Designing an antibody Fv against the deamidase CheD

The starting design is an antibody Fv whose heavy chain (HC) and light chain (LC) sit astride a helix of the chemoreceptor glutamine deamidase CheD from Ohtaekwangia.

Target sequence: MRIKMLNINEMDVSAEPVVYICYGLGSCIGLFLADRTKGLSGGVHIPLPHLSGPSEWKDAISLIDELLQAFQAGGSDLNTLRAKVTGGAQVYGNQVGIGTQNAAVVLKQLCDRKVYIAATDLGGTVSRTARYNSHSGELGFHS

Starting design: VH: QVQLQESGPGLVKPSQTLSLTCTVSGDPRLLFFFNWIRQPPGKGLEYIGYIFQNGNTNYNPSLKSRVTISRDTSKNQFSLKLSSVTAADTAVYYCASLLLAYWGQGTLVTVSS VL: DVVMTQTPLSLPVTLGQPASISCKSSQSLVDSYGYTFLNWFQQRPGQSPKRLISLLSYRDSGVPDRFSGSGSGTDFTLKISRVEAEDVGVYYCWQDFQAPITFGQGTKLEIK

Predicted starting complex, target first:
Amino acid sequence: MRIKMLNINEMDVSAEPVVYICYGLGSCIGLFLADRTKGLSGGVHIPLPHLSGPSEWKDAISLIDELLQAFQAGGSDLNTLRAKVTGGAQVYGNQVGIGTQNAAVVLKQLCDRKVYIAATDLGGTVSRTARYNSHSGELGFHS
Amino acid sequence: QVQLQESGPGLVKPSQTLSLTCTVSGDPRLLFFFNWIRQPPGKGLEYIGYIFQNGNTNYNPSLKSRVTISRDTSKNQFSLKLSSVTAADTAVYYCASLLLAYWGQGTLVTVSS
Amino acid sequence: DVVMTQTPLSLPVTLGQPASISCKSSQSLVDSYGYTFLNWFQQRPGQSPKRLISLLSYRDSGVPDRFSGSGSGTDFTLKISRVEAEDVGVYYCWQDFQAPITFGQGTKLEIK
Repeated sequence: MRIKMLNINEMDVSAEPVVYICYGLGSCIGLFLADRTKGLSGGVHIPLPHLSGPSEWKDAISLIDELLQAFQAGGSDLNTLRAKVTGGAQVYGNQVGIGTQNAAVVLKQLCDRKVYIAATDLGGTVSRTARYNSHSGELGFHS
Repeated sequence: QVQLQESGPGLVKPSQTLSLTCTVSGDPRLLFFFNWIRQPPGKGLEYIGYIFQNGNTNYNPSLKSRVTISRDTSKNQFSLKLSSVTAADTAVYYCASLLLAYWGQGTLVTVSS
Repeated sequence: DVVMTQTPLSLPVTLGQPASISCKSSQSLVDSYGYTFLNWFQQRPGQSPKRLISLLSYRDSGVPDRFSGSGSGTDFTLKISRVEAEDVGVYYCWQDFQAPITFGQGTKLEIK
């Protein structure tokens, strides 16, 4: 089974079995999608809720758009997708931070587009490494 | 589509505990933290507190430990308990999520003898 | 707690004219990434609050272009470029930079 590391801003969509890995999700979001009717799986590593400055970064909305467009090009409808979402940690004490904003924007985008959210593991104060197995659909974590 | 709906008694006697439930409909795994906010009639908004997906809570200090927010992990529900109520606790109570992007319709709770 | 102060508290406007609402915070709302954690609600009569703007200037989906947010670390403005009849209601600024979330007093916008 192929293993694909998704670095910040990176996405992939595959018709073949794959394990997606998002290493060290602090404030970042790992978003994984599956379409079992079309046999497609994908993932993306999202760093920012909104574009805030110089263009080397991408934001949650543009990355979700790109990922969804890649599934649609492969024949998916939005209503056949299942999402799993993880990350968005706040490593600061009582301060609401960009991790919470990332999680909120990603969930709102998925909800507004009617993409079914099958599982979430969001927030907390500790970073995590996420592993998504496209064959089993399992999302695992290491901190 | 996500919808939030508050439910509970509309009338509570002084010194009793106000108890409300927020039910999430639509996609049941969506919302990673849940908020209670209130609005006394004709007045502004007051934040009560939140409960995070992992069970951690944070409460507005002005409500002095009278508040308990909890989540039923076997249901798509979270609750507010406010103890020792007085007429000053009369308000419309809202639940909200996703950094206050989604709001319930609100429920009026009147504290009266 | 972070204190949020709105002015004016009452804002009568003529249809089609611009409106501007000021909000001040008791401390900076800017994080180490440069994001400003200042947001705006609209509450129409008899309705729940509706979020208009998050992170200073980002309109929620479905919010008309005539609404814009701007500001600095402690001084913020909501502008409506051309007020329409449906804009009647109370507008709140609020911050989610530091717990607890705190709200301004509200500004009641009315058509005169």

All structures and effects on binding described here are computed, not measured. Numbering is sequential along each chain, and binder residues carry the label HC or LC, while unlabelled residues belong to the target.

HC F32, HC L98 and HC L99 cover the helix face from T100 to K108, where the small A103 and A104 leave room for nonpolar side chains. On one flank, HC R29 and HC Q53 make hydrogen bonds along the stretch from Y116 to L122. On the other, LC F37 lies over V96, I98 and Q101, while LC Y35 and LC Y58 meet the loop around H50.

1. Swapping Q to S at HC position 53 and L to W at HC position 99 greatly reduces predicted affinity. HC Q53 had hydrogen-bonded to T120 and the L122 backbone, and HC L99 had fitted against T100, Q101 and A104. The variant cannot be placed reliably on the target. Serine may be too short for those bonds, and tryptophan too bulky for the helix face.

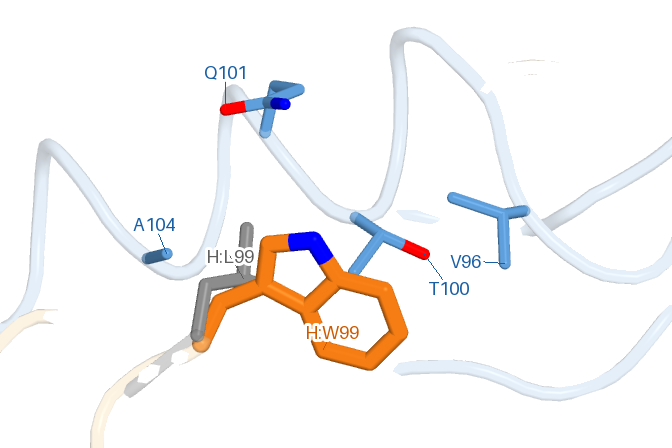
The L to W swap at HC position 99, with the old side chain gray, the new one orange, and target V96, T100, Q101 and A104 blue. Here and below, any dashes link polar atoms that lie close in one sampled model; only those that persist from model to model count as bonds in the text.

2. With F to L at HC position 32 and L to M at HC position 98, affinity is expected to sink below that of the running best, still the starting design. HC L32 keeps most of the ring's partners but loses T100, and HC M98 trades L107 for A104. Both swaps preserve nonpolar character, which suggests that shape also matters here.

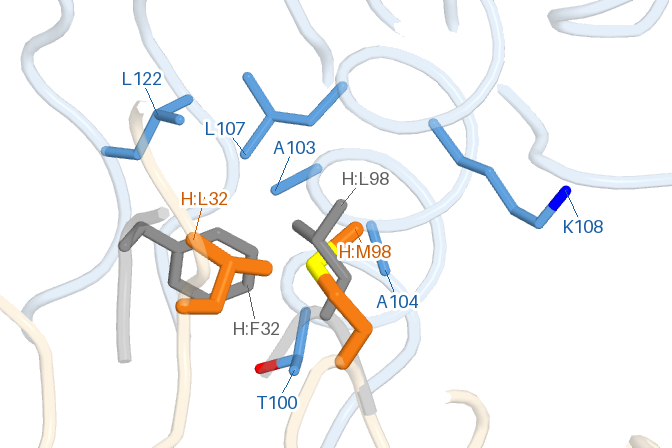
The swaps F to L at HC position 32 and L to M at HC position 98, beside target T100, A104, L107 and K108.

3. Set against the running best, the variant with F to L at LC position 37 and Y to S at LC position 58 comes out far behind in predicted affinity. LC F37 had covered V96, G97, I98 and Q101, while LC Y58 had rested on H50 and bonded to the L51 backbone. No dependable pose emerges, perhaps because the smaller side chains cannot span those surfaces.

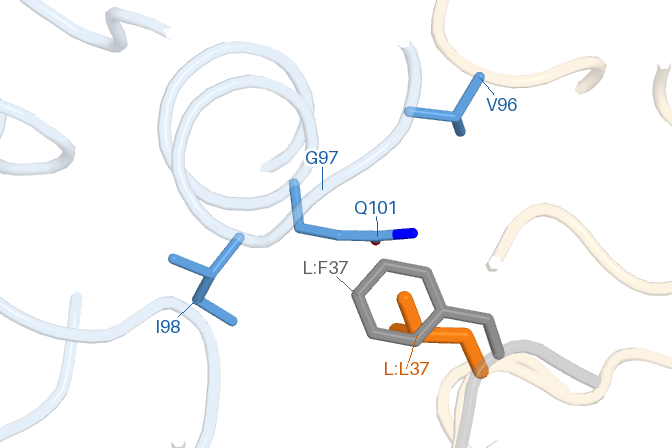
The F to L swap at LC position 37, beside target V96, G97, I98 and Q101.

4. The prediction is that A to L at LC position 99 strengthens binding. Alanine had made no lasting contact, whereas leucine reaches V96 and its backbone hydrogen-bonds to N94. The larger nonpolar side chain plausibly steadies the two loops against each other. This design becomes the running best.

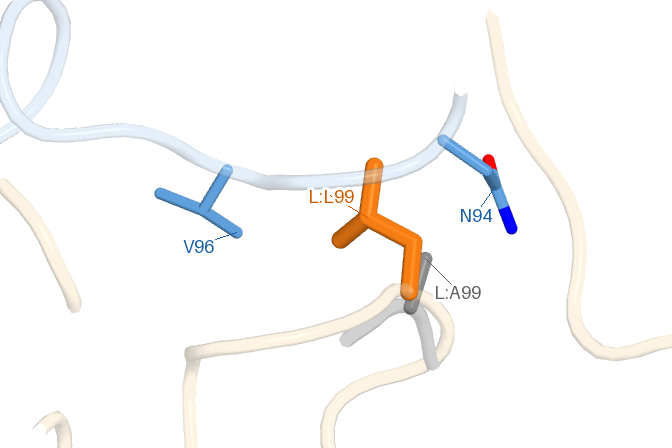
The A to L swap at LC position 99, beside target N94 and V96.

5. For L to I at HC position 30 with Y to S at LC position 35, computed binding improves. HC I30 keeps C111 and adds I117. LC S35 retains the hydrogen bond to the H50 backbone but gives up the ring's packing, as LC Y33 shifts from I98 to L48 and LC S57 bonds to H50. A small residue may let its neighbors settle, although either swap could supply the gain. Both are carried forward.

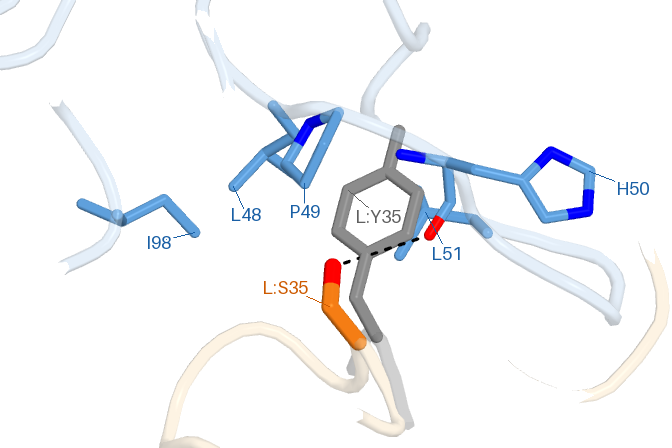
The Y to S swap at LC position 35, with the old binder laid onto the new pose, near target L48, P49, H50 and I98.

6. In the modelled complex, the variant with F to S at HC position 32, F to K at LC position 37 and Y to E at LC position 58 binds far less favorably than the running best. The three rings had covered the helix face, I98 and Q101, and H50 and I61, respectively. The variant has no trustworthy placement, and polar or charged groups probably replace that packing poorly.

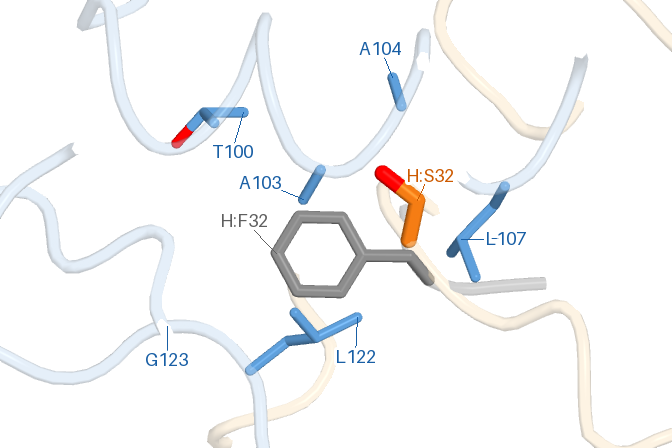
The F to S swap at HC position 32, beside target T100, A103, L107 and L122.

7. Swapping L to A at HC position 98, L to I at HC position 99 and S to N at LC position 61 sharply lowers predicted affinity. The leucines had lain against Q101, A104, L107 and K108, and LC S61 against D112. The new pose is too uncertain to read, but alanine could leave a gap, and isoleucine's branch near the backbone could fit the helix badly.

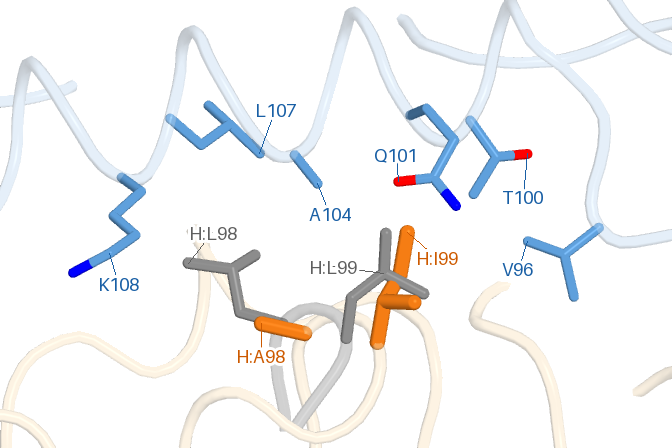
The swaps L to A at HC position 98 and L to I at HC position 99, beside target Q101, A104, L107 and K108.

8. With S to Y at LC position 35 and D to E at LC position 96, affinity is expected to fall below that of the running best. The restored tyrosine regains L48, P49 and I98, but LC Y33 leaves L48 and LC S57 loses its bond to H50. LC E96 still bonds to Q101, though no longer through its backbone. Either change may outweigh the recovered packing.

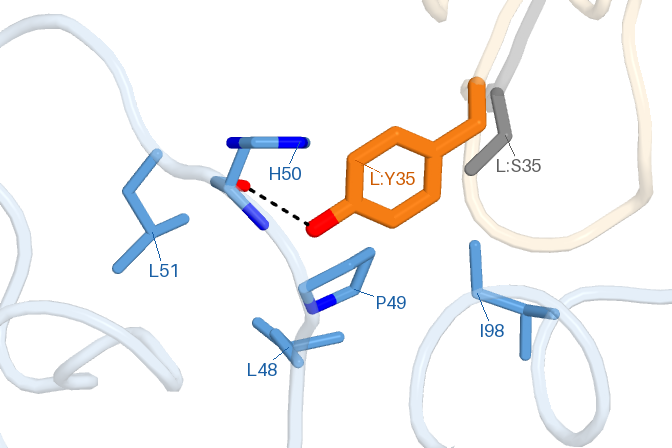
The S to Y swap at LC position 35, with the old binder laid onto the new pose, near target L48, P49, H50 and I98.

9. The computed affinity of the variant with I to V at HC position 30, Y to R at HC position 50 and L to G at LC position 99 comes out far behind the running best. HC V30 no longer reaches I117, and HC R50 only grazes T100 from a position that had no steady contact. LC G99 loses hold of N94 through V96, plausibly because glycine is flexible and has no side chain to pack. The whole pose shifts, so the loss is hard to apportion.

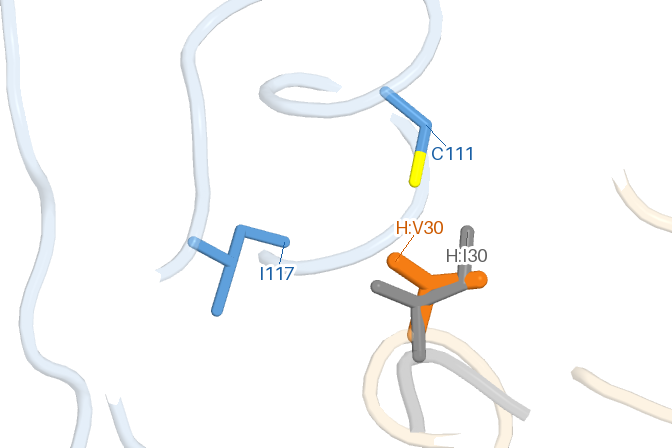
The I to V swap at HC position 30, beside target C111 and I117.

10. The expectation is that F to I at HC position 32, L to S at HC position 99 and G to M at LC position 34 together weaken binding greatly. HC I32 loses T100 and A103, and HC S99 merely brushes Q101 and A104, where leucine had packed. LC M34, like the glycine, stays at the fringe near L51. Thinner coverage of the helix is the likely cause.

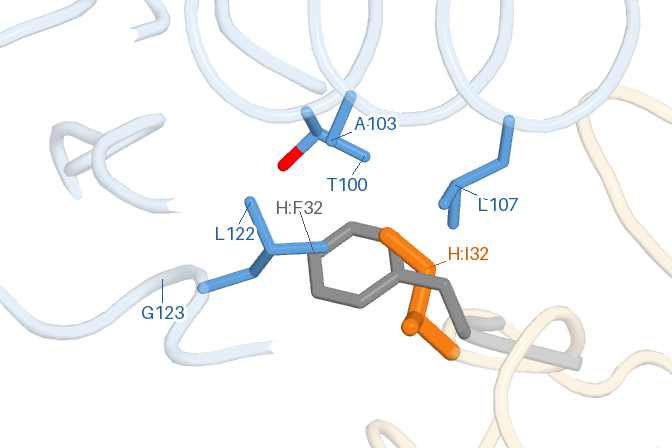
The F to I swap at HC position 32, beside target T100, A103, L107 and L122.

11. For D to S at LC position 31 with L to A at LC position 99, predicted binding worsens. LC S31 loses only a glancing contact with I98. LC A99 keeps the backbone bond to N94 but no longer packs against N94, Q95 and V96, suggesting that leucine contributes more than that bond alone.

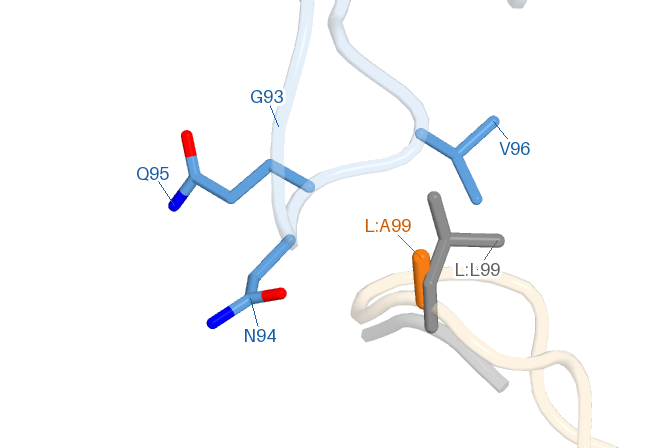
The L to A swap at LC position 99, beside target N94, Q95 and V96.

12. In the modelled complex, the variant with F to E at HC position 52 binds about as favorably as the running best. Phenylalanine had touched T100, whereas glutamate lies against Y92 and hydrogen-bonds to it. One interaction seems to compensate for the other, and the swap is not kept.

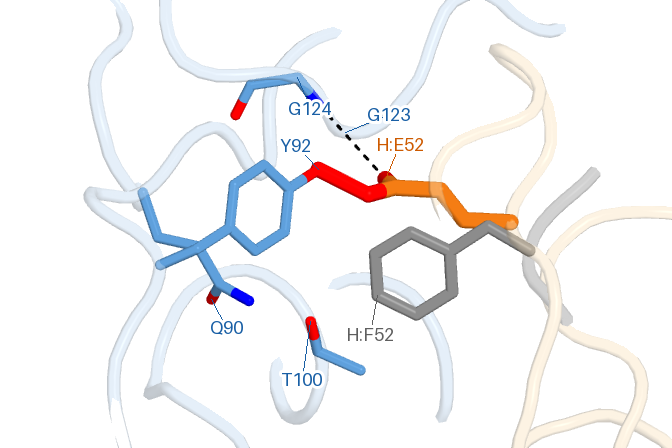
The F to E swap at HC position 52, beside target Q90, Y92 and T100.

13. Swapping F to E at HC position 52, F to Y at LC position 97 and Q to Y at LC position 98 enhances predicted affinity. HC E52 again trades T100 for Y92. LC Y97 preserves the packing against Q95 and the backbone bond to V96, while LC Y98 exchanges a hydrogen bond to N94 for contact with Q95. Since the glutamate alone is neutral, the gain probably involves one or both tyrosines, whose rings suit a glutamine's flat amide. All three swaps enter the running best.

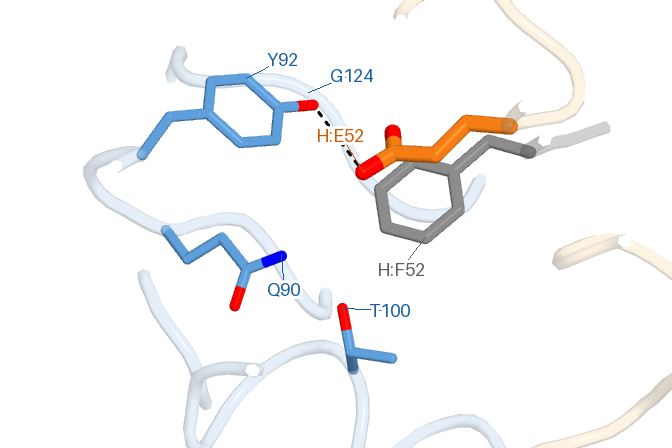
The F to E swap at HC position 52, with target Q90, Y92, T100 and G124.

14. With L to V at HC position 98, affinity is expected to stay about level with the running best. The shorter valine keeps A104 but loses L107 and K108, and the contacts do not explain why this costs so little. Leucine is retained.

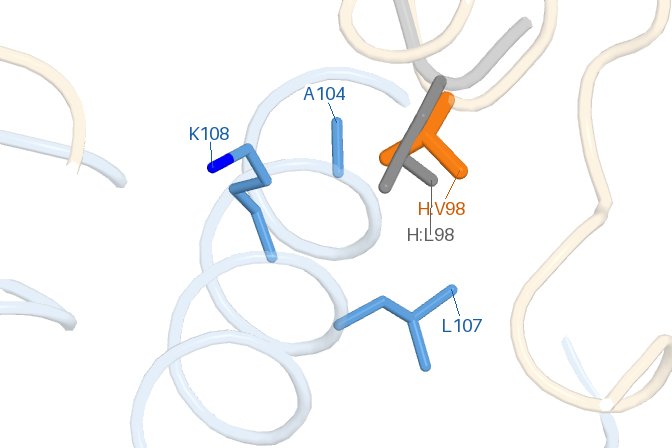
The L to V swap at HC position 98, beside target A104, L107 and K108.

The best design overall comes from trial 13 and differs from the start by HC I30, HC E52, LC S35, LC Y97, LC Y98 and LC L99. Its interface is modelled with confidence, and its predicted binding is far better than that of the starting design.

Final design: VH: QVQLQESGPGLVKPSQTLSLTCTVSGDPRILFFFNWIRQPPGKGLEYIGYIEQNGNTNYNPSLKSRVTISRDTSKNQFSLKLSSVTAADTAVYYCASLLLAYWGQGTLVTVSS VL: DVVMTQTPLSLPVTLGQPASISCKSSQSLVDSYGSTFLNWFQQRPGQSPKRLISLLSYRDSGVPDRFSGSGSGTDFTLKISRVEAEDVGVYYCWQDYYLPITFGQGTKLEIK

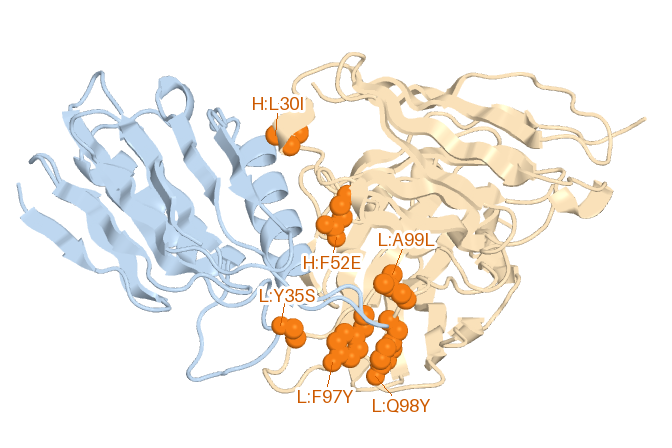
The whole final complex, with the target pale blue, the binder pale orange and the side chains that differ from the start as orange spheres.

Against this target, the predictions favor well-fitted nonpolar cover for the central helix: phenylalanine at HC 32, leucine at HC 99, and leucine or valine at HC 98. Beside it, they favor keeping the aromatic rings at LC 37 and LC 58. The clearest single gain is leucine at LC 99, which pairs side-chain packing with backbone hydrogen bonding along the N94 to V96 loop. Tyrosines at LC 97 and LC 98, isoleucine at HC 30 and serine at LC 35 are favored only as parts of combinations, while HC 52 accepts phenylalanine or glutamate. The predicted losses all come from grouped swaps, but together they argue against replacing the rings at HC 32, LC 37 and LC 58 with smaller or charged residues, reshaping HC L99, or shortening LC L99.